The target is a DUF1871 family protein from Micromonosporaceae.

Target sequence: MDDRWHQLRRLLNEWDFIGAFDPETNTDEYDCMIPPLLHLLATDGDPGVIQQFLDAELAEHFGMSIDQAETSEVAERLTAWWRASAG

Starting binder sequence: GPLRRFVLTVRLKPKDPESYAMYRSVLEVEVPEDADAEEILLERAARQGRELLREHPELDPDSVKAFVHEGDEVQRALADRVERRLAEAIREAQ

Predicted starting complex, target first:
């Protein structure tokens, strides 16, 4: 498992949009999002595509409606992280 | 009368440790402002947990967790109390 997997897990846990993260008992709540996010970042790298995925995931699998300014900001942060880790 | 609106999530994981899947039941629960929110949320959570386990026998009853929001506000302390009691109820039903 490469370093990017663990870094993405950490970023999602820092965001922790459902308040589920616990460093002792719940560190993998968002792991279901990691493979598709890694794929999207590696193939498109477009913040708009990432935001669309986040919005859909939150609505369909977590039952949440989060401000699109927030998912836009997270999408930009994930994309920036991906680009920085490539250098 | 006046109601509080919560979003209650009950989550279970497959028994398969290689799976990343999370099975979530998400519903809006309206609670009268002067009612015991913990008790009402627990009753709904236990019902949802039992339904998930009935529909998906591959899920691990010991993996149950609960999450609670009121609007955009995470209700961590309430969720923790509901989750602890939910886990007990699920174990007793097994």
């Amino acid at each position: 498992m490469d370093d990017r997997w663990h870094q993405l897990r950490r970023l999602l846990n820092e965001w922790d949009f459902i308040g589920a993260f616990d460093p002792e008992t719940n560190t993998d709540e968002y792991d279901c999002m990691i493979p598709p996010l890694l794929h999207l970042l590696a193939t498109d790298g477009d913040p708009g595509v990432i935001q669309q995925f986040l919005d859909a995931e939150l609505a369909e699998h977590f039952g949440m409606s989060i401000d699109q300014a927030e998912t836009s900001e997270v999408a930009e942060r994930l994309t920036a992280w991906w680009r920085a880790s490539a250098g | 009368g006046p109601l509080r609106r919560f979003v209650l999530t009950v989550r279970l994981k497959p028994k398969d440790p290689e799976s990343y899947a999370m099975y979530r039941s998400v519903l809006e629960v309206e609670v009268p402002e002067d009612a015991d929110a913990e008790e009402i949320l627990l009753e709904r959570a236990a019902r949802q947990g039992r339904e998930l386990l009935r529909e998906h026998p591959e899920l691990d009853p010991d993996s149950v967790k609960a999450f609670v929001h009121e609007g955009d506000e995470v209700q961590r302390a309430l969720a923790d109390r509901v989750e602890r009691r939910l886990a007990e109820a699920i174990r007793e039903a097994q």

All structures and binding effects described here are predicted by computation, not measured in a laboratory.

## Candidate 1: Val74 and Arg76

Replacing the binder's Val74 with His and Arg76 with Gln ranks lower, with no reliable placement on the target. Val74 rests against target Gly19, while Arg76 forms a salt bridge with target Asp16 and hydrogen-bonds to the backbone of Gly19 and Phe21. Shorter, neutral Gln probably cannot do both jobs, though His may share the blame.

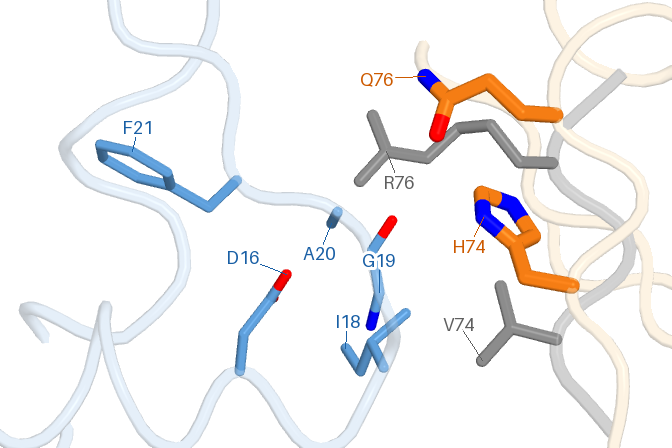
Arg76 to Gln and Val74 to His near target Asp16, Gly19 and Phe21, with old side chains gray, new ones orange and target residues blue. Here and below, any dashes link polar atoms that lie close in one sampled model; the discussion ignores those that don't recur across predictions.

## Candidate 2: Arg11, Ser19 and His69

Arg11 to Lys, Ser19 to Thr and His69 to Phe together rank far lower. In the working design, Arg11 bonds to target Asn26 and Glu29, His69 hydrogen-bonds to the backbone of target Ile18, and Ser19 has no lasting contact. Phe cannot supply that histidine bond, one possible reason the binding mode becomes uncertain.

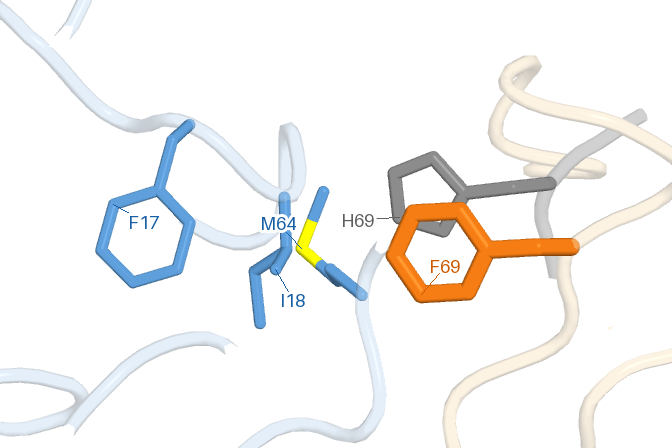
His69 to Phe beside target Phe17, Ile18 and Met64.

## Candidate 3: Arg11, Arg24 and Phe67

With Arg11 to Phe, Arg24 to Phe and Phe67 to Tyr, the binder is predicted to bind much more weakly. Both arginines reach from strands to form salt bridges with target Glu29, which neutral rings cannot do. That may explain why no dependable complex emerges, although Tyr also adds a hydroxyl where Phe67 meets target Ile18 and Ala20.

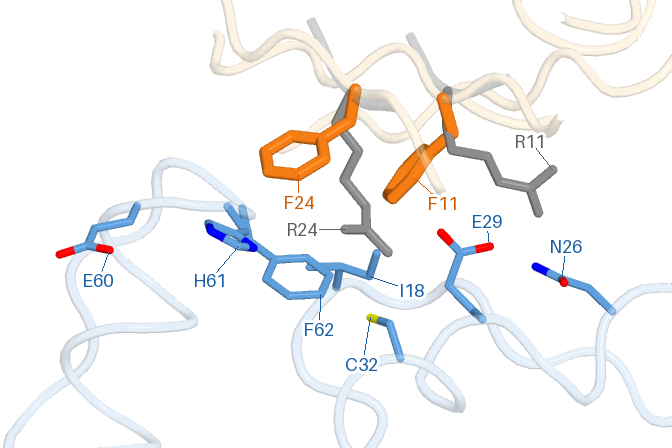
Arg24 to Phe and Arg11 to Phe, overlaid on the working design's pose near target Asn26, Glu29 and Phe62.

## Candidate 4: Lys13

Lys13 to Ala, alone, ranks far lower and leaves the binder's placement unresolved. This loop lysine pairs with target Asp28. Ala has neither its charge nor its reach, suggesting that the contact is an important anchor.

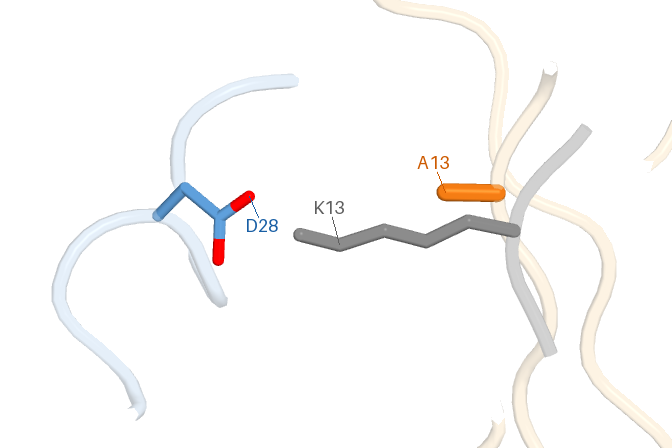
Lys13 to Ala beside target Asp28.

## Candidate 5: Arg11 and Arg24

Predicted binding is much weaker with Arg11 to Tyr and Arg24 to Ile. Ile might imitate the way Arg24 lies against target Phe62, but neither replacement balances the charge of target Glu29. No clear binding mode remains, again pointing to the arginine pair.

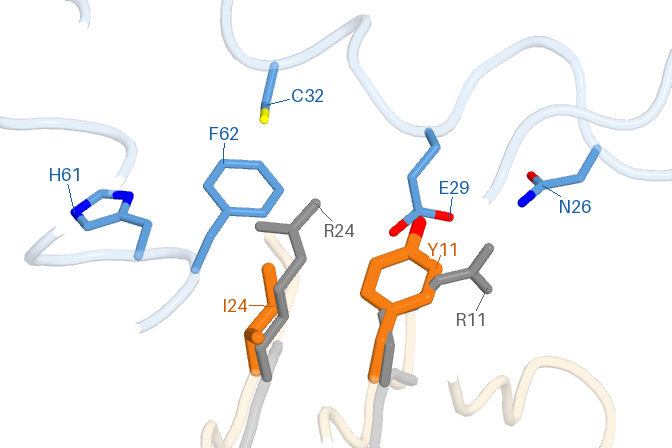
Arg24 to Ile and Arg11 to Tyr, superimposed on the working design's pose near target Asn26, Glu29 and Phe62.

## Candidate 6: Phe67

Changing Phe67 to Glu ranks far lower. The ring, on the third strand, covers target Ile18, Ala20 and Glu29. Glu would bring a negative charge against nonpolar side chains and another acid, a likely reason the model cannot settle on a complex.

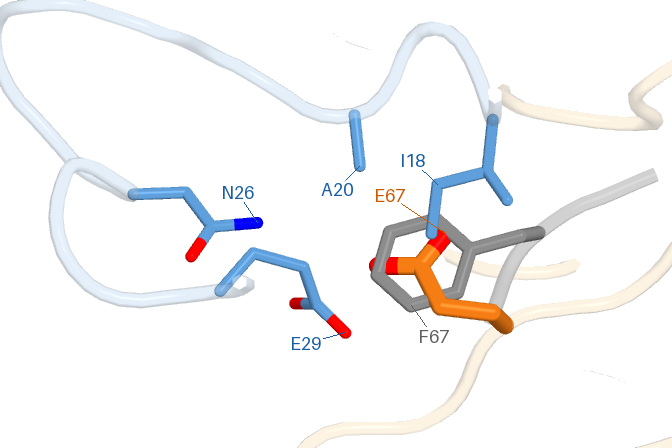
Phe67 to Glu among target Ile18, Ala20, Asn26 and Glu29.

## Candidate 7: Met22

Met22 to Asp ranks higher and enters the working design. In this loop, Met lies against target Asp28 and Glu29; Asp instead touches target Cys32 and hydrogen-bonds to His61. The new bond appears to outweigh the like charge of nearby Glu29.

Other binder contacts shift too. Lys13 and Lys65 gain hydrogen bonds to the target backbone at Asp28 and Thr25, respectively, and Arg24 meets target His61, while Arg11 loses its bond to target Asn26.

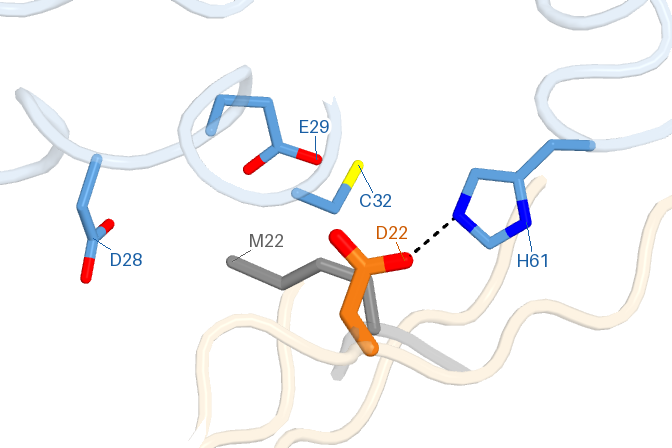
Met22 to Asp among target Asp28, Glu29, Cys32 and His61.

## Candidate 8: Arg11 and Arg24

The combination of Arg11 to Ile and Arg24 to Tyr is predicted to bind much more weakly, and its position is uncertain. Tyr could in principle stack against target His61 or Phe62, but both salt bridges to target Glu29 are forfeited. Nonpolar surface seems a poor substitute for charge here.

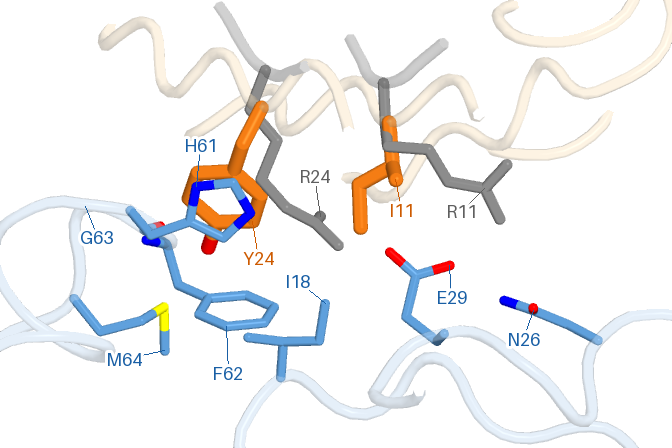
Arg24 to Tyr and Arg11 to Ile, overlaid on the working design's pose near target Glu29, His61 and Phe62.

## Candidate 9: Tyr20, Arg24 and Phe67

Tyr20 to Trp, Arg24 to Gln and Phe67 to Leu rank far lower as a set. Trp adds bulk where the loop meets target Trp5, Asp31 and Pro35; Gln removes a charge facing target Glu29; Leu offers less surface to target Ile18. Without a trustworthy complex, the effects cannot be separated.

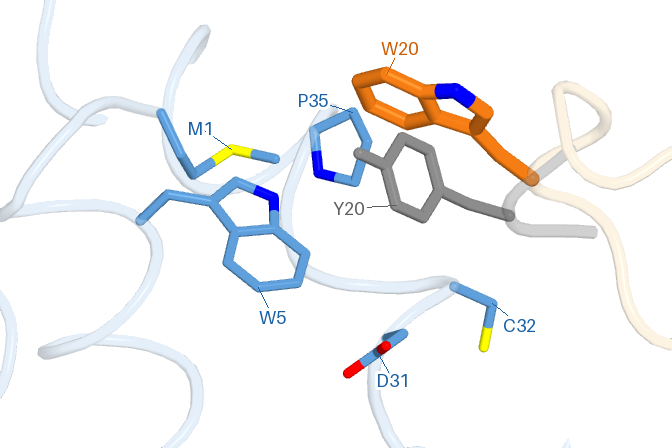
Tyr20 to Trp, superimposed on the working design's pose near target Trp5, Asp31 and Pro35.

## Candidate 10: Lys13, Arg24 and Val26

A much lower ranking follows Lys13 to Tyr, Arg24 to Lys and Val26 to Ala. Lys keeps the charge at position 24 but lacks the forked tip suited to holding both the side chain and backbone of target Glu29. Yet the uncertain docking could also reflect losing Lys13 at target Asp28, or trimming Val26 beside target Gly63.

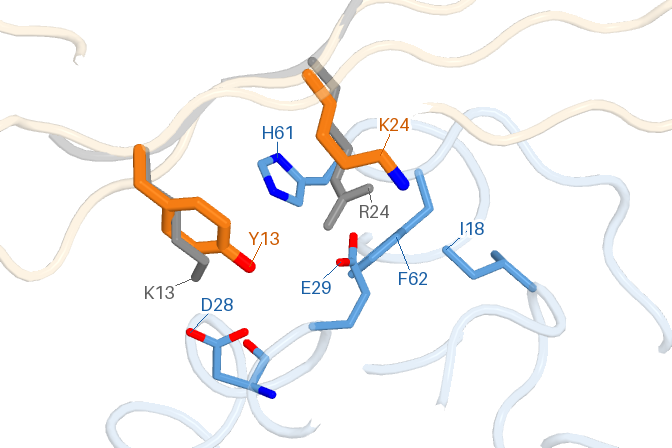
Arg24 to Lys and Lys13 to Tyr, overlaid on the working design's pose near target Asp28 and Glu29.

## Candidate 11: Asp22, Arg24 and Phe67

Asp22 to Leu, Arg24 to Lys and Phe67 to Tyr give much weaker predicted binding and no well-defined complex. The Leu side chain cannot hydrogen-bond to target His61, and the other replacements alter residues touching target Glu29. Any of them could be responsible.

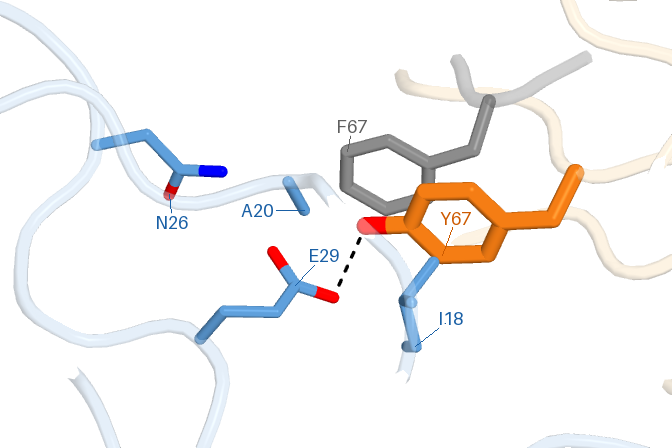
Phe67 to Tyr beside target Ile18, Ala20, Asn26 and Glu29.

## Candidate 12: Tyr20 and His69

Pairing Tyr20 to Gly with His69 to Phe ranks far lower. Gly strips away the side chain lying on target Trp5 and Pro35 and may loosen the loop, while Phe gives up the bond to the backbone of target Ile18. Either loss might leave the binder without a settled position.

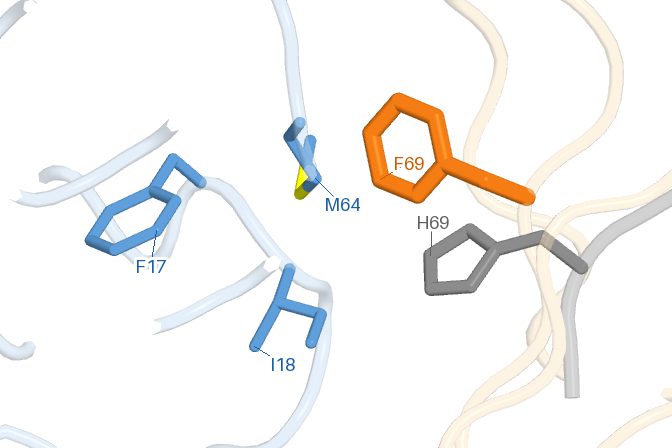
His69 to Phe near target Phe17, Ile18 and Met64.

## Candidate 13: Tyr20, Lys65 and Arg76

This candidate carries Tyr20 to Phe, Lys65 to Leu and Arg76 to Tyr, and is predicted to bind much more weakly, with no dependable placement. Phe removes only a hydroxyl. The other replacements look costlier, removing the groups that bond to the target backbone at Thr25 (from Lys65) and at Gly19 and Phe21 (from Arg76).

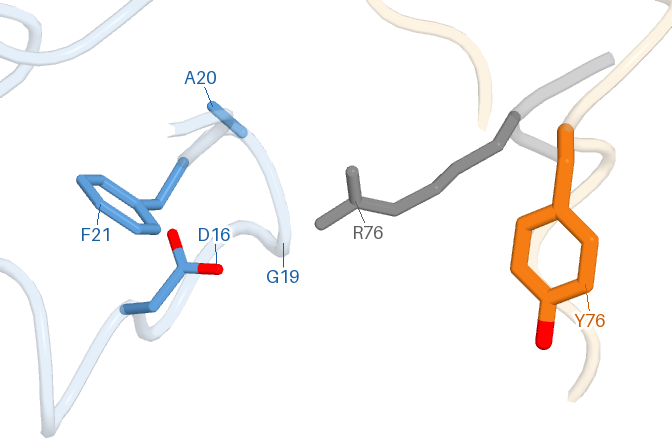
Arg76 to Tyr, superimposed on the working design's pose near target Asp16, Gly19 and Phe21.

## Candidate 14: Ser19, Tyr20 and Glu51

Ser19 to Asp, Tyr20 to Phe and Glu51 to Ala rank higher, and all join the working design. Phe keeps Tyr's contacts with target Trp5, Asp31 and Pro35, so the hydroxyl seems dispensable. Positions 19 and 51 have no steady target contact before or after. Arg11 regains its bond to target Asn26 and Lys13 leans on target Asp28, but Arg76 loses its salt bridge with target Asp16. No single replacement can be credited.

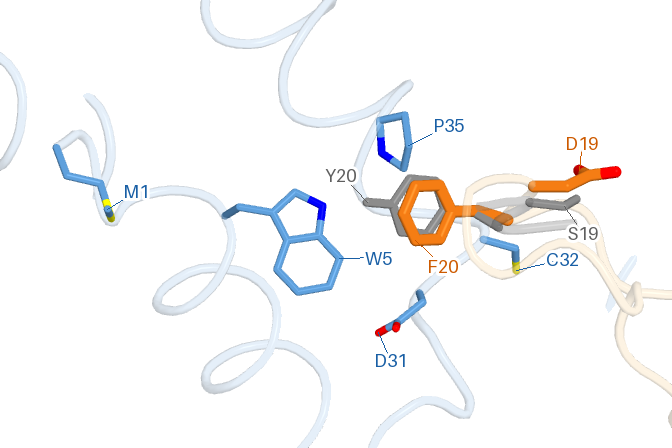
Tyr20 to Phe and Ser19 to Asp, with target Trp5, Asp31 and Pro35.

## Candidate 15: Val7 and Arg50

With Val7 to Leu and Arg50 to Leu, the binder is predicted to bind more tightly, and both are carried forward. On the first strand, Leu7 just grazes target Gly63, where Val made no steady contact; position 50, in the first helix, makes none either way. These contacts hardly explain the gain, which may arise within the binder's own fold.

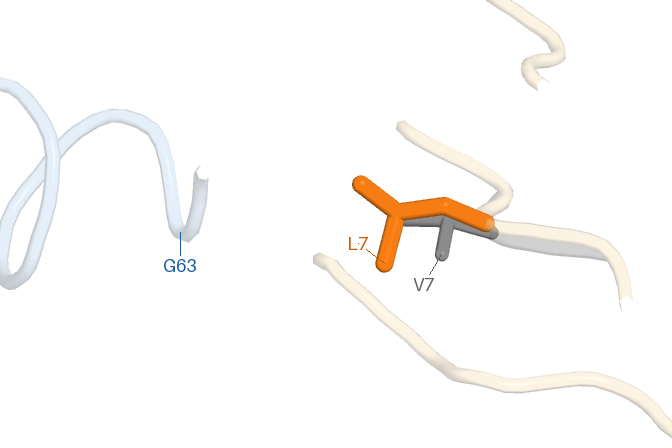
Val7 to Leu near target Gly63.

## Candidate 16: Asp22

Asp22 to Ala ranks far lower. Ala hydrogen-bonds to target His61 through its backbone but loses the contact with target Cys32, while Lys13 trades packing on target Asp28 for a salt bridge. Removing the like charge beside target Glu29 does not compensate, suggesting that Asp's fit at His61 and Cys32 matters more.

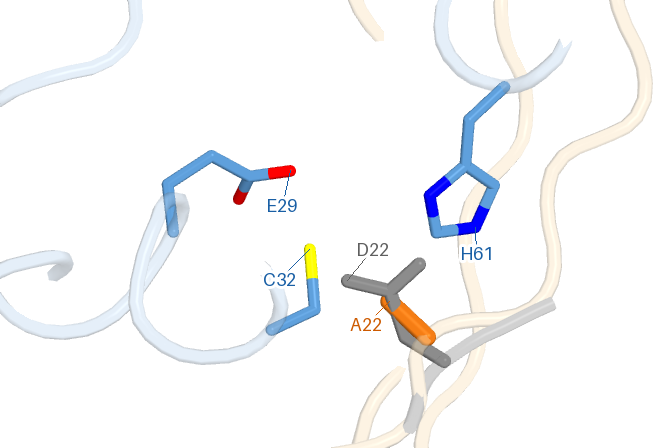
Asp22 to Ala beside target Glu29, Cys32 and His61.

## Candidate 17: Phe20 and Ala21

Phe20 to Val with Ala21 to Leu ranks about the same, so the working design is unchanged. Val keeps the contacts with target Trp5, Asp31 and Pro35 and adds Cys32. Leu21 loses Ala's faint touch on that cysteine, and Arg11 loses its bond to target Asn26. An aromatic ring appears optional at position 20, at least alongside Leu21.

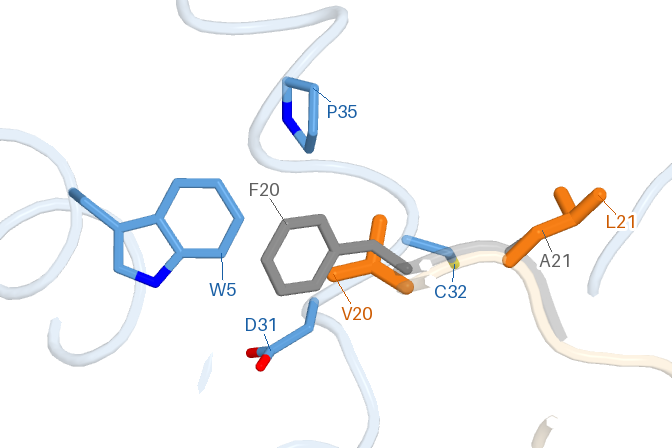
Phe20 to Val and Ala21 to Leu, with target Trp5, Asp31, Cys32 and Pro35.

## What the predictions favor

The best design is candidate 15, which ranks far higher than the start and has a confidently predicted interface. It carries Val7 to Leu, Ser19 to Asp, Tyr20 to Phe, Met22 to Asp, Arg50 to Leu and Glu51 to Ala.

Final binder sequence: GPLRRFLLTVRLKPKDPEDFADYRSVLEVEVPEDADAEEILLERAARQGLALLREHPELDPDSVKAFVHEGDEVQRALADRVERRLAEAIREAQ

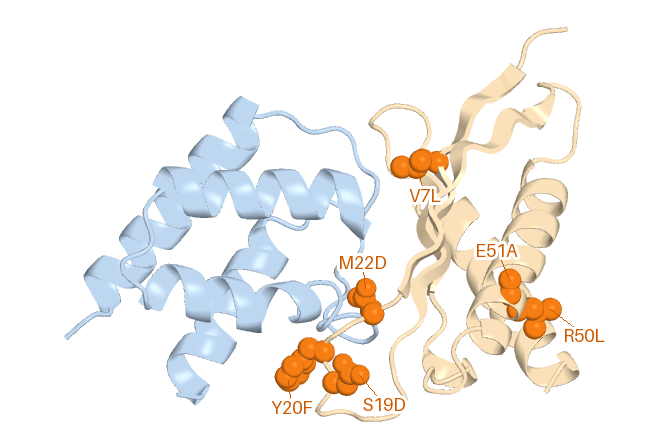
The final complex, with the target pale blue, the binder pale orange and side chains that differ from the start as orange spheres.

The predictions favor positive side chains facing the target's acidic loop: binder Lys13 at Asp28, and Arg11 and Arg24 at Glu29. They favor binder Asp22 against target Cys32 and His61, Phe67 over target Ile18 and Ala20, and a hydrophobic contact from position 20 onto target Trp5 and Pro35. Binder Lys65, His69 and Arg76 supply hydrogen bonds to the target's exposed backbone.

The clearest things to avoid, each tested alone, are Ala at binder position 13 or 22 and Glu at 67. Replacing the arginines or the other backbone-binding residues also ranks lower, but only combinations were tested, so their individual importance remains an inference.